Scientist: The target is a flavin reductase like domain-containing protein: MSHLLQNAGLPATDVLNALAFKQLMRGVASSVSVVTTFHHGIPHGMTATAFSSVSADPPTVLIVLNKGTRSHPLISESRRFVVNVLRDDQRELGNHFSGKLDDQFAAVDYHAGQLGAPVLDGVVSYFECETVDAFDAGSHTIFVGRVVAGATNETSPLLYHDGQYKAVLPLSN

The starting minibinder is: SEWFRKYFTDDELELFRKTIVNLFAEDEAAFRNAEELLESLRRRGGPNAEIGIHIFQILFAVIEVEYAQFQ

Predicted complex (target, then binder):
């Protein structure tokens, strides 16, 4: 986090420009999530990696979504979302919710959560959130959510690293 | 917008917005905008400004990952 911010005010060379920085960030691994919502009888979801905790007390998370996606206005209007952290063998779900299919849930196993939004079956963890704020950041909106329900099953997450889906391998014992 | 305004002034939110817009436009001004935001928070001081620094650092890191993945 702070390394880039510490360097932003002290450019000593042309070594780190936007393109070079973008390449460095490909080395950072992220969990892959599907953000789901439910609005006017329609479930909707999109694959995202821009997810972070903010606070444990109160339990607060954030997501960052592109305003050009179909899910964005639905999440904005519903004021609720679920973050479904995908399991390492669920990359097909990651691909599915990155696409532009009109009927996203016809062949997807899910159940309605406590807030009515889909909870995808078999995920590592899910976080059911009420939206407490949204911040317009140009091409993207930052949604801040209060976590009101969730669970984990202690399986391994699907990762995204260097433009590829990847799995976690435990270190040797 | 009440959650964000607890930690940031309107001017700081505009710097935050500019940081994100310029990052996705591949404009190096993003880093100057980020520095200006952090300097404003440090100057203002106090518990809410300190929390604002933390929030911005989390969000900037998350957005940088999102930016890198739009290859």
């Amino acid at each position: 986090m702070s390394h880039l911010l510490q360097n932003a005010g002290l450019p000593a060379t042309d070594v780190l420009n936007a393109l070079a920085f973008k390449q460095l960030m490909r080395g950072v691994a992220s969990s892959v999530s599907v953000v789901t919502t439910f609005h006017h009888g329609i479930p909707h979801g999109m694959t995202a990696t821009a997810f972070s905790s903010v606070s444990a007390d109160p339990p607060t998370v954030l997501i960052v979504l592109n305003k050009g996606t179909r899910s964005h206005p639905l999440i904005s209007e519903s004021r609720r979302f679920v973050v479904n952290v995908l399991r390492d063998d669920q990359r097909e779900l990651g691909n599915h919710f990155s696409g532009k299919l009109d009927d996203q849930f016809a062949a997807v196993d899910y159940h309605a959560g406590q807030l009515g939004a889909p909870v995808l079956d078999g995920v590592v963890s899910y976080f059911e959130c009420e939206t407490v704020d949204a911040f317009d950041a140009g091409s993207h909106t930052i949604f801040v959510g209060r976590v009101v329900a969730g669970a984990t099953n202690e399986t391994s997450p699907l990762l995204y690293h260097d433009g590829q889906y990847k799995a976690v391998l435990p270190l040797s014992n | 917008s009440e959650w964000f305004r607890k930690y940031f002034t309107d001017d700081e939110l505009e710097l935050f917005r500019k940081t994100i817009v310029n990052l996705f436009a591949e404009d190096e001004a993003a880093f100057r905008n980020a520095e200006e935001l952090l300097e404003s928070l440090r100057r203002r001081g106090g518990p809410n400004a300190e929390i604002g620094i933390h929030i911005f650092q989390i969000l900037f890191a998350v957005i940088e990952v999102e930016y890198a993945q739009f290859q």

Colleague: All structures and outcomes here are computational predictions about the binding interface, not measurements.

Scientist: Is it true that F16→D/A61→I in the binder would leave binding unaffected?

Colleague: No, predicted binding drops sharply. Binder F16, in helix 2, lies against target F135 and I142, while binder A61, in helix 4, only grazes target M25. The candidate cannot be placed reliably, so its contacts are unknown. A carboxylate probably suits that hydrophobic patch poorly, but either edit could be responsible. The starting design remains our template, the best so far.

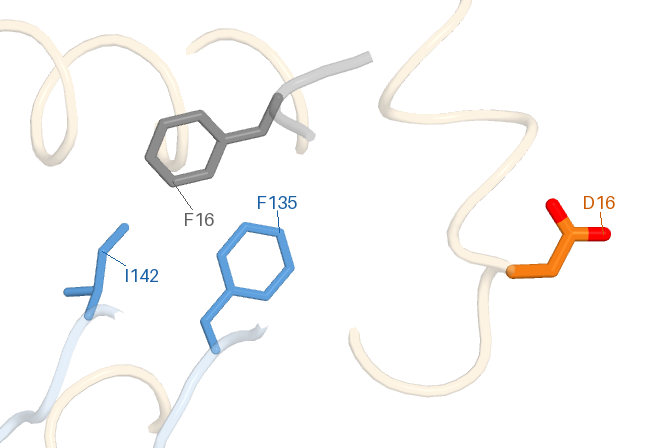
F16→D overlaid on the earlier pose near target F135 and I142, with the old side chain gray, the new one orange and target residues blue. These views use one predicted model apiece and draw its polar contacts as dashes; the text follows the consensus of the predictions, so the two can differ.

Scientist: True or false: relative to the template, H54→L would favor binding.

Colleague: False; it is predicted to disfavor binding, so H54 stays. This helix 4 histidine brushes target V54, whereas leucine finds no lasting contact. The binder shifts: its W3 and F70 gain contacts, but its S1 loses a backbone hydrogen bond to target D133. The cost may lie in that rearrangement.

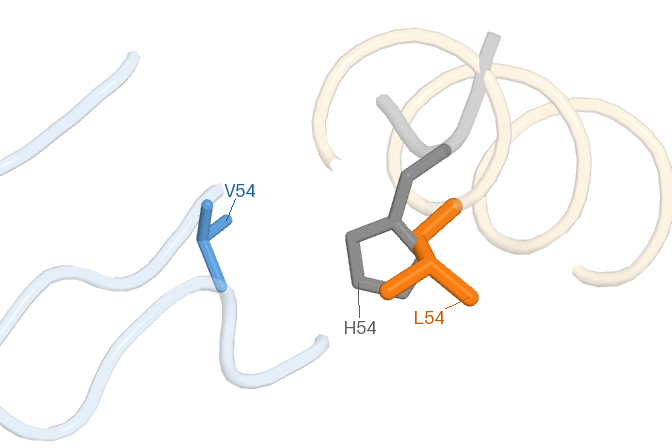
H54→L beside target V54.

Scientist: Does F70→Y strengthen or weaken the complex?

Colleague: It does neither in the model, and the template stands. In the binder's tail, F70 skims target K22, N66 and H140, and tyrosine skims only N66. Neither ring is much engaged, which may be why the added hydroxyl matters little.

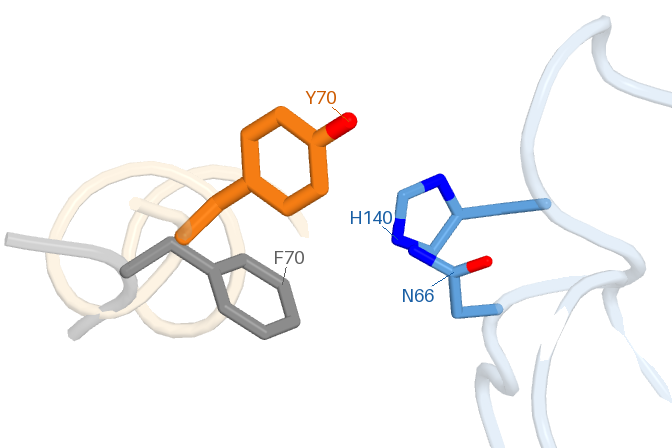
F70→Y with target N66 and H140.

Scientist: Would L13→S/Y67→D leave binding unaffected?

Colleague: No, computed binding drops, and neither edit is kept. Binder L13, in helix 2, rests on target F135, which serine hardly reaches. Binder Y67, in helix 4, lies along target K22; aspartate meets target M46 instead. The binder moves, and its S1 loses the hydrogen bond to target D133. Reduced nonpolar packing at either site could contribute.

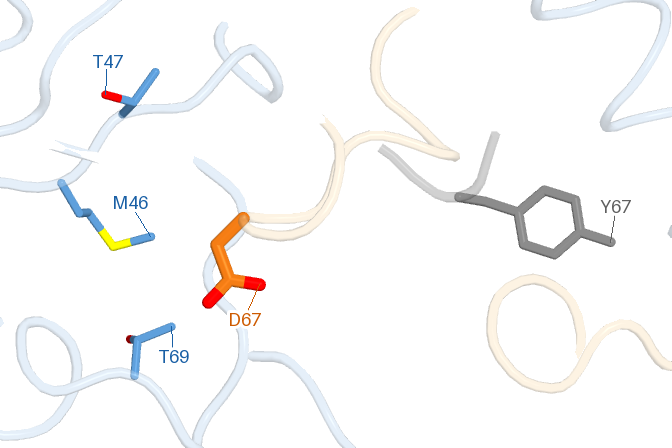
Y67→D with target M46, T47 and T69, the old binder overlaid on the new pose.

Scientist: True or false: F24→W would favor binding.

Colleague: False; predicted binding is weaker, so F24 stays. Either ring at this helix 2 position meets target H140, but with tryptophan the binder repositions, bringing its W3 to target T60 and its F70 to target T47 and T49. The larger ring may not fit the original arrangement.

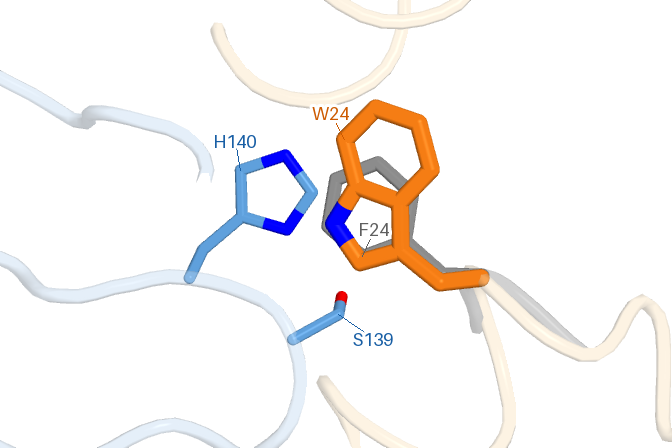
F24→W beside target S139 and H140.

Scientist: Does F70→Q strengthen or weaken the complex?

Colleague: It greatly strengthens the modelled complex, and this candidate becomes the template. Phenylalanine lightly touches target K22, N66 and H140, and glutamine only grazes K22, so the contacts don't explain the gain. Possibly a polar amide suits this loosely engaged tail better than an aromatic ring.

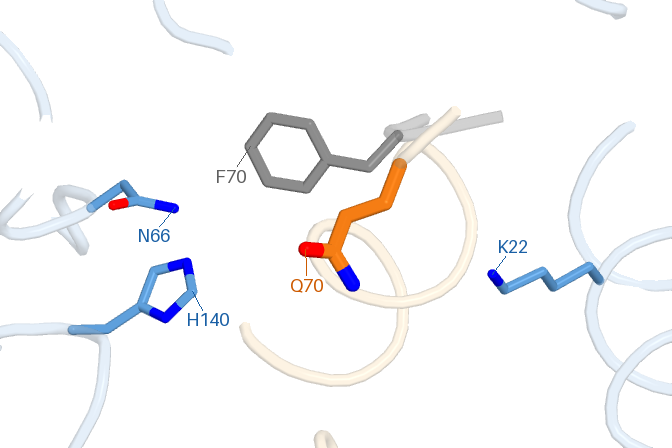
F70→Q with target K22, N66 and H140.

Scientist: Is it true that V62→S/A68→W would leave binding unaffected?

Colleague: No, predicted binding falls steeply, and the template is unchanged. Both positions are in helix 4. Binder V62 nestles against target A50 and L62, while serine keeps only A50. Tryptophan at 68 meets target K22 and M25, as alanine does, but binder V65 loses target M25 and binder Y67 loses target F21. Lost hydrophobic contact, crowding by tryptophan, or both may be responsible.

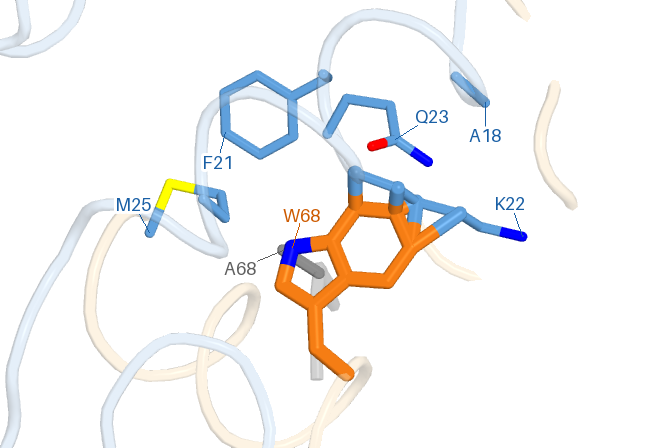
A68→W among target A18, F21, K22, Q23 and M25.

Scientist: True or false: relative to the template, F16→L/E28→D would favor binding.

Colleague: True, by prediction, and both edits enter the template. Leucine at 16 gives up target I142 but keeps a hydrophobic contact with F135. In helix 3, binder E28 just brushes target L16, whereas aspartate sits against target N17 and hydrogen-bonds to the backbone of A18. Binder Y67 gains a bond to that backbone too. The shorter acid may be better placed there, though the pair shares the credit.

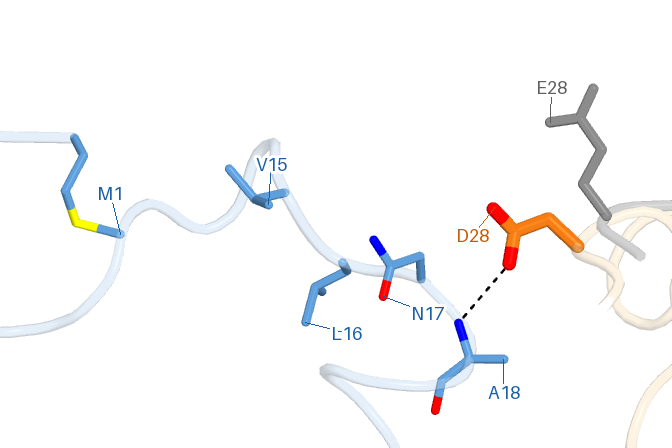
E28→D with target M1, V15, L16, N17 and A18.

Scientist: Does F24→Q/Q69→I strengthen or weaken the complex?

Colleague: It weakens the predicted complex greatly and is set aside. Glutamine at 24 keeps phenylalanine's contact with target H140 and adds hydrogen bonds to S139 and H140. In helix 4, isoleucine at 69 still lies against target T49 and Y160 but loses glutamine's hydrogen bond to T49. Binder V62 also parts from target L62 and V64. The new bonds may not repay these losses, since polar groups must shed water to form them.

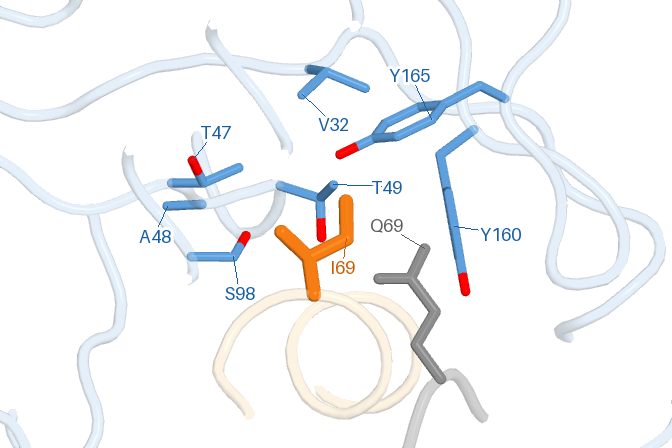
Q69→I with target residues including T47, T49 and Y160, the old binder overlaid on the new pose.

Scientist: Would F4→E/Q69→S leave binding unaffected?

Colleague: No, expected binding drops sharply, so the template stands. Binder F4, in helix 1, covers target D133, F135, I142 and V144 and makes a backbone hydrogen bond to D133; binder Q69 bonds to target T49. The candidate has no trustworthy placement to compare. Glutamate might be repelled by D133, and serine might fall short of T49.

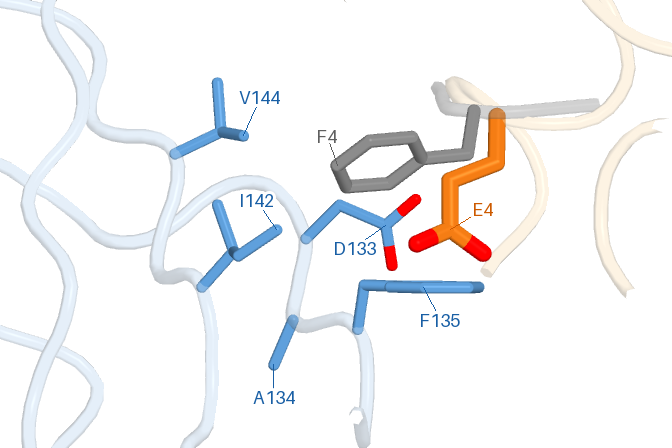
F4→E overlaid on the earlier pose, with target D133, A134, F135, I142 and V144.

Scientist: True or false: V62→M/Q69→R would favor binding.

Colleague: False; the pair is predicted to disfavor it and isn't kept. Methionine at 62 retains target A50 and L62 and reaches F51 and S52, but loses V64. Arginine at 69 stays against target Y160 while trading the T49 hydrogen bond for one to the T47 backbone. Binder Y67 loses its bond to target A18, suggesting that the longer side chains unsettle helix 4.

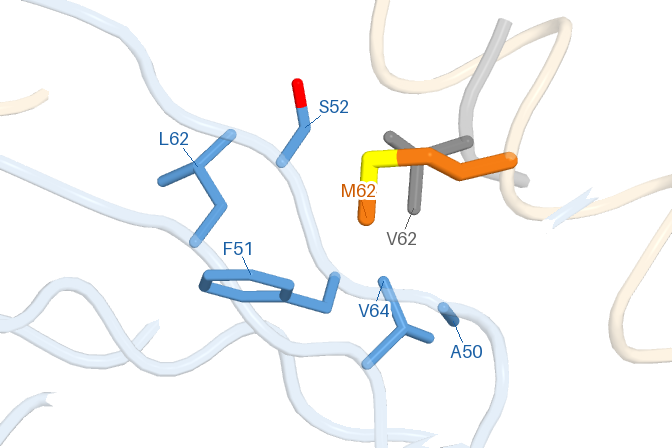
V62→M among target A50, F51, S52, L62 and V64.

Scientist: Does F24→L/A68→S strengthen or weaken the complex?

Colleague: Neither, as modelled, so the template stays. Leucine takes over phenylalanine's contact with target H140. Serine at 68 exchanges alanine's contact with target M25 for a backbone hydrogen bond to target Y160. Elsewhere, binder E26 gains a salt bridge to target K22 while binder V62 loses packing, so gains and losses may cancel.

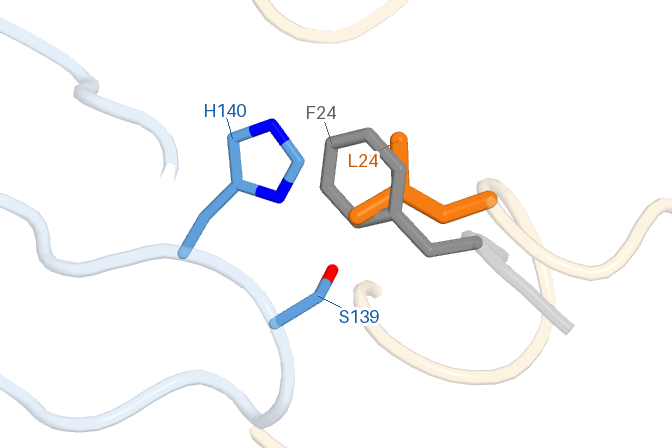
F24→L beside target S139 and H140.

Scientist: Is it true that A61→H/E64→A would leave binding unaffected?

Colleague: No, predicted binding rises, and this becomes the template. Binder A61 has no stable contact, and histidine only skims target M25 and V28. Nearby in helix 4, alanine at 64 meets target F21 and M25, as glutamate does. Helix 2 also gains contacts with target F135 and A137. Removing a charge from a hydrophobic surface plausibly helps, but neither edit appears alone.

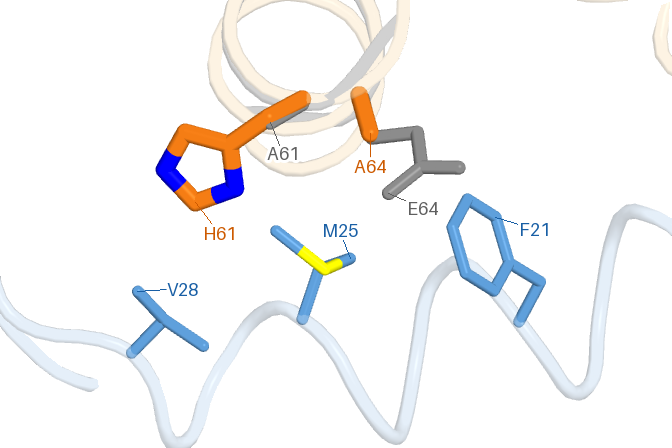
A61→H/E64→A with target F21, M25 and V28.

Scientist: True or false: Q71→H would favor binding.

Colleague: False; computed binding is essentially unaffected, and Q71 stays. The binder's terminal residue merely grazes target K22 in either form, so its chemistry probably has little to act on.

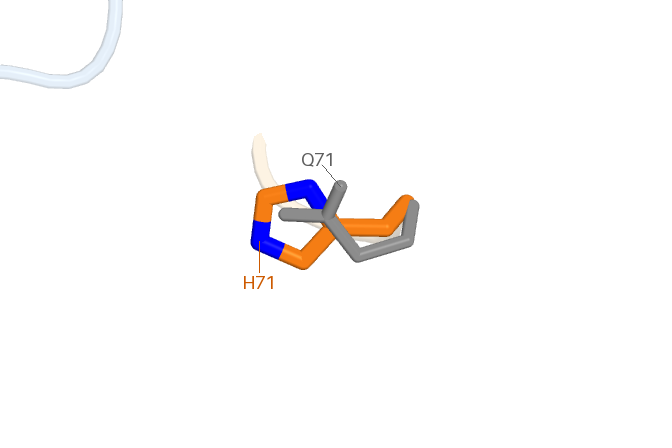
Q71→H, with no target residue close enough to draw.

Scientist: Does L16→M/Q70→N strengthen or weaken the complex?

Colleague: It does neither in the prediction, and the template holds. Methionine at 16 leans on target F135 just as leucine does. Binder Q70 makes a backbone hydrogen bond to target K22 in this template, whereas asparagine only brushes it. Each edit preserves its side chain's character, hydrophobic or amide, which may explain the tolerance.

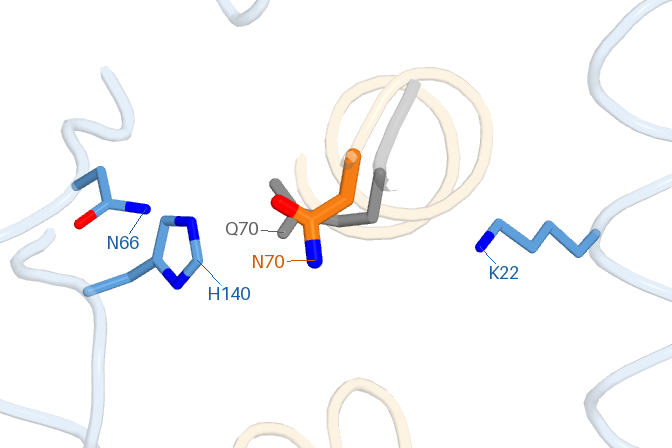
Q70→N with target K22, N66 and H140.

Scientist: Would F4→K/I58→K leave binding unaffected?

Colleague: Yes, predicted binding is about the same, and neither edit is adopted. Lysine at 4 loses target I142 and V144 but keeps F135 and the backbone bond to D133, adding a salt bridge to D133 and a hydrogen bond to the A134 backbone. In helix 4, lysine at 58 swaps isoleucine's contact with target V54 for a hydrogen bond to target S53. Polar gains may offset lost packing, consistent with charge mattering in the earlier glutamate candidate.

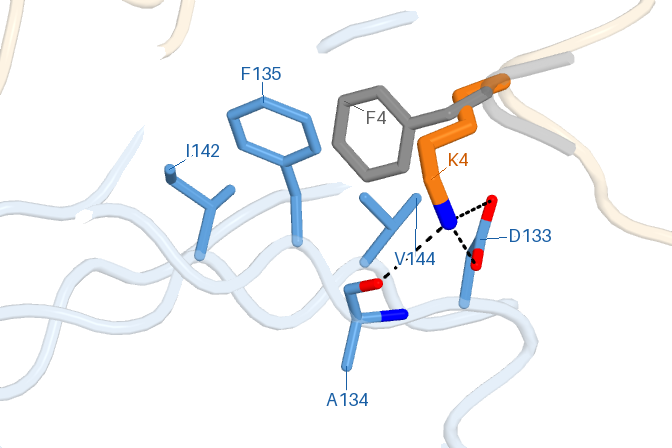
F4→K with target D133, A134, F135, I142 and V144.

Scientist: Which design is best overall?

Colleague: The template carrying F16→L/E28→D/A61→H/E64→A/F70→Q, predicted to bind far better than the start, with a confidently modelled interface: SEWFRKYFTDDELELLRKTIVNLFAEDDAAFRNAEELLESLRRRGGPNAEIGIHIFQILFHVIAVEYAQQQ

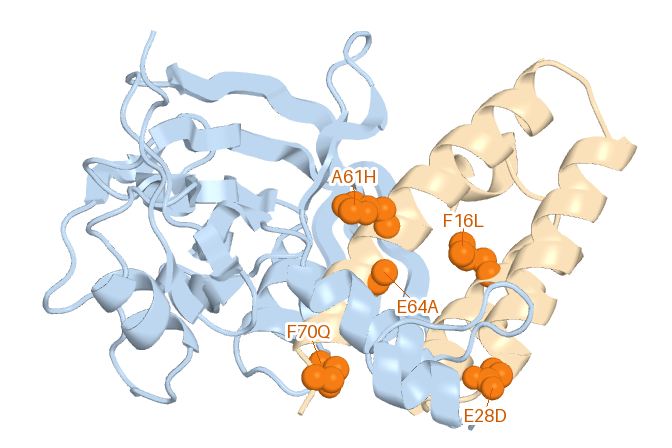
The whole final complex, with the target pale blue, the binder pale orange and side chains that differ from the start as orange spheres.

Scientist: What does this target want from a binder?

Colleague: The predictions favor hydrophobic coverage of two areas. On and around the target's strands, binder W3, F4, L13, L16 and I20 cover the region of target F135, with backbone hydrogen bonds from helix 1 to target D133, while binder L59 and V62 meet target L62. On the target's helix, binder F31, F60, A64 and A68 cover target F21 and M25, with small side chains apparently suiting 64 and 68.

Around these, they favor well-placed polar groups: binder D28 and Y67 at the backbone of target A18, and binder Q69 at target T49. The clearest single-edit gain comes from glutamine replacing an aromatic ring at binder position 70. Position 24 accommodates phenylalanine or, in a paired edit, leucine against target H140. Methionine at 16 and lysine at 4 also appear tolerable.

The predictions disfavor tryptophan at binder position 24 and leucine at 54. Less certainly, because the edits come in pairs, they argue against acids at 4, 16, 64 and 67, serine at 13, serine or methionine at 62, tryptophan at 68, and replacing Q69.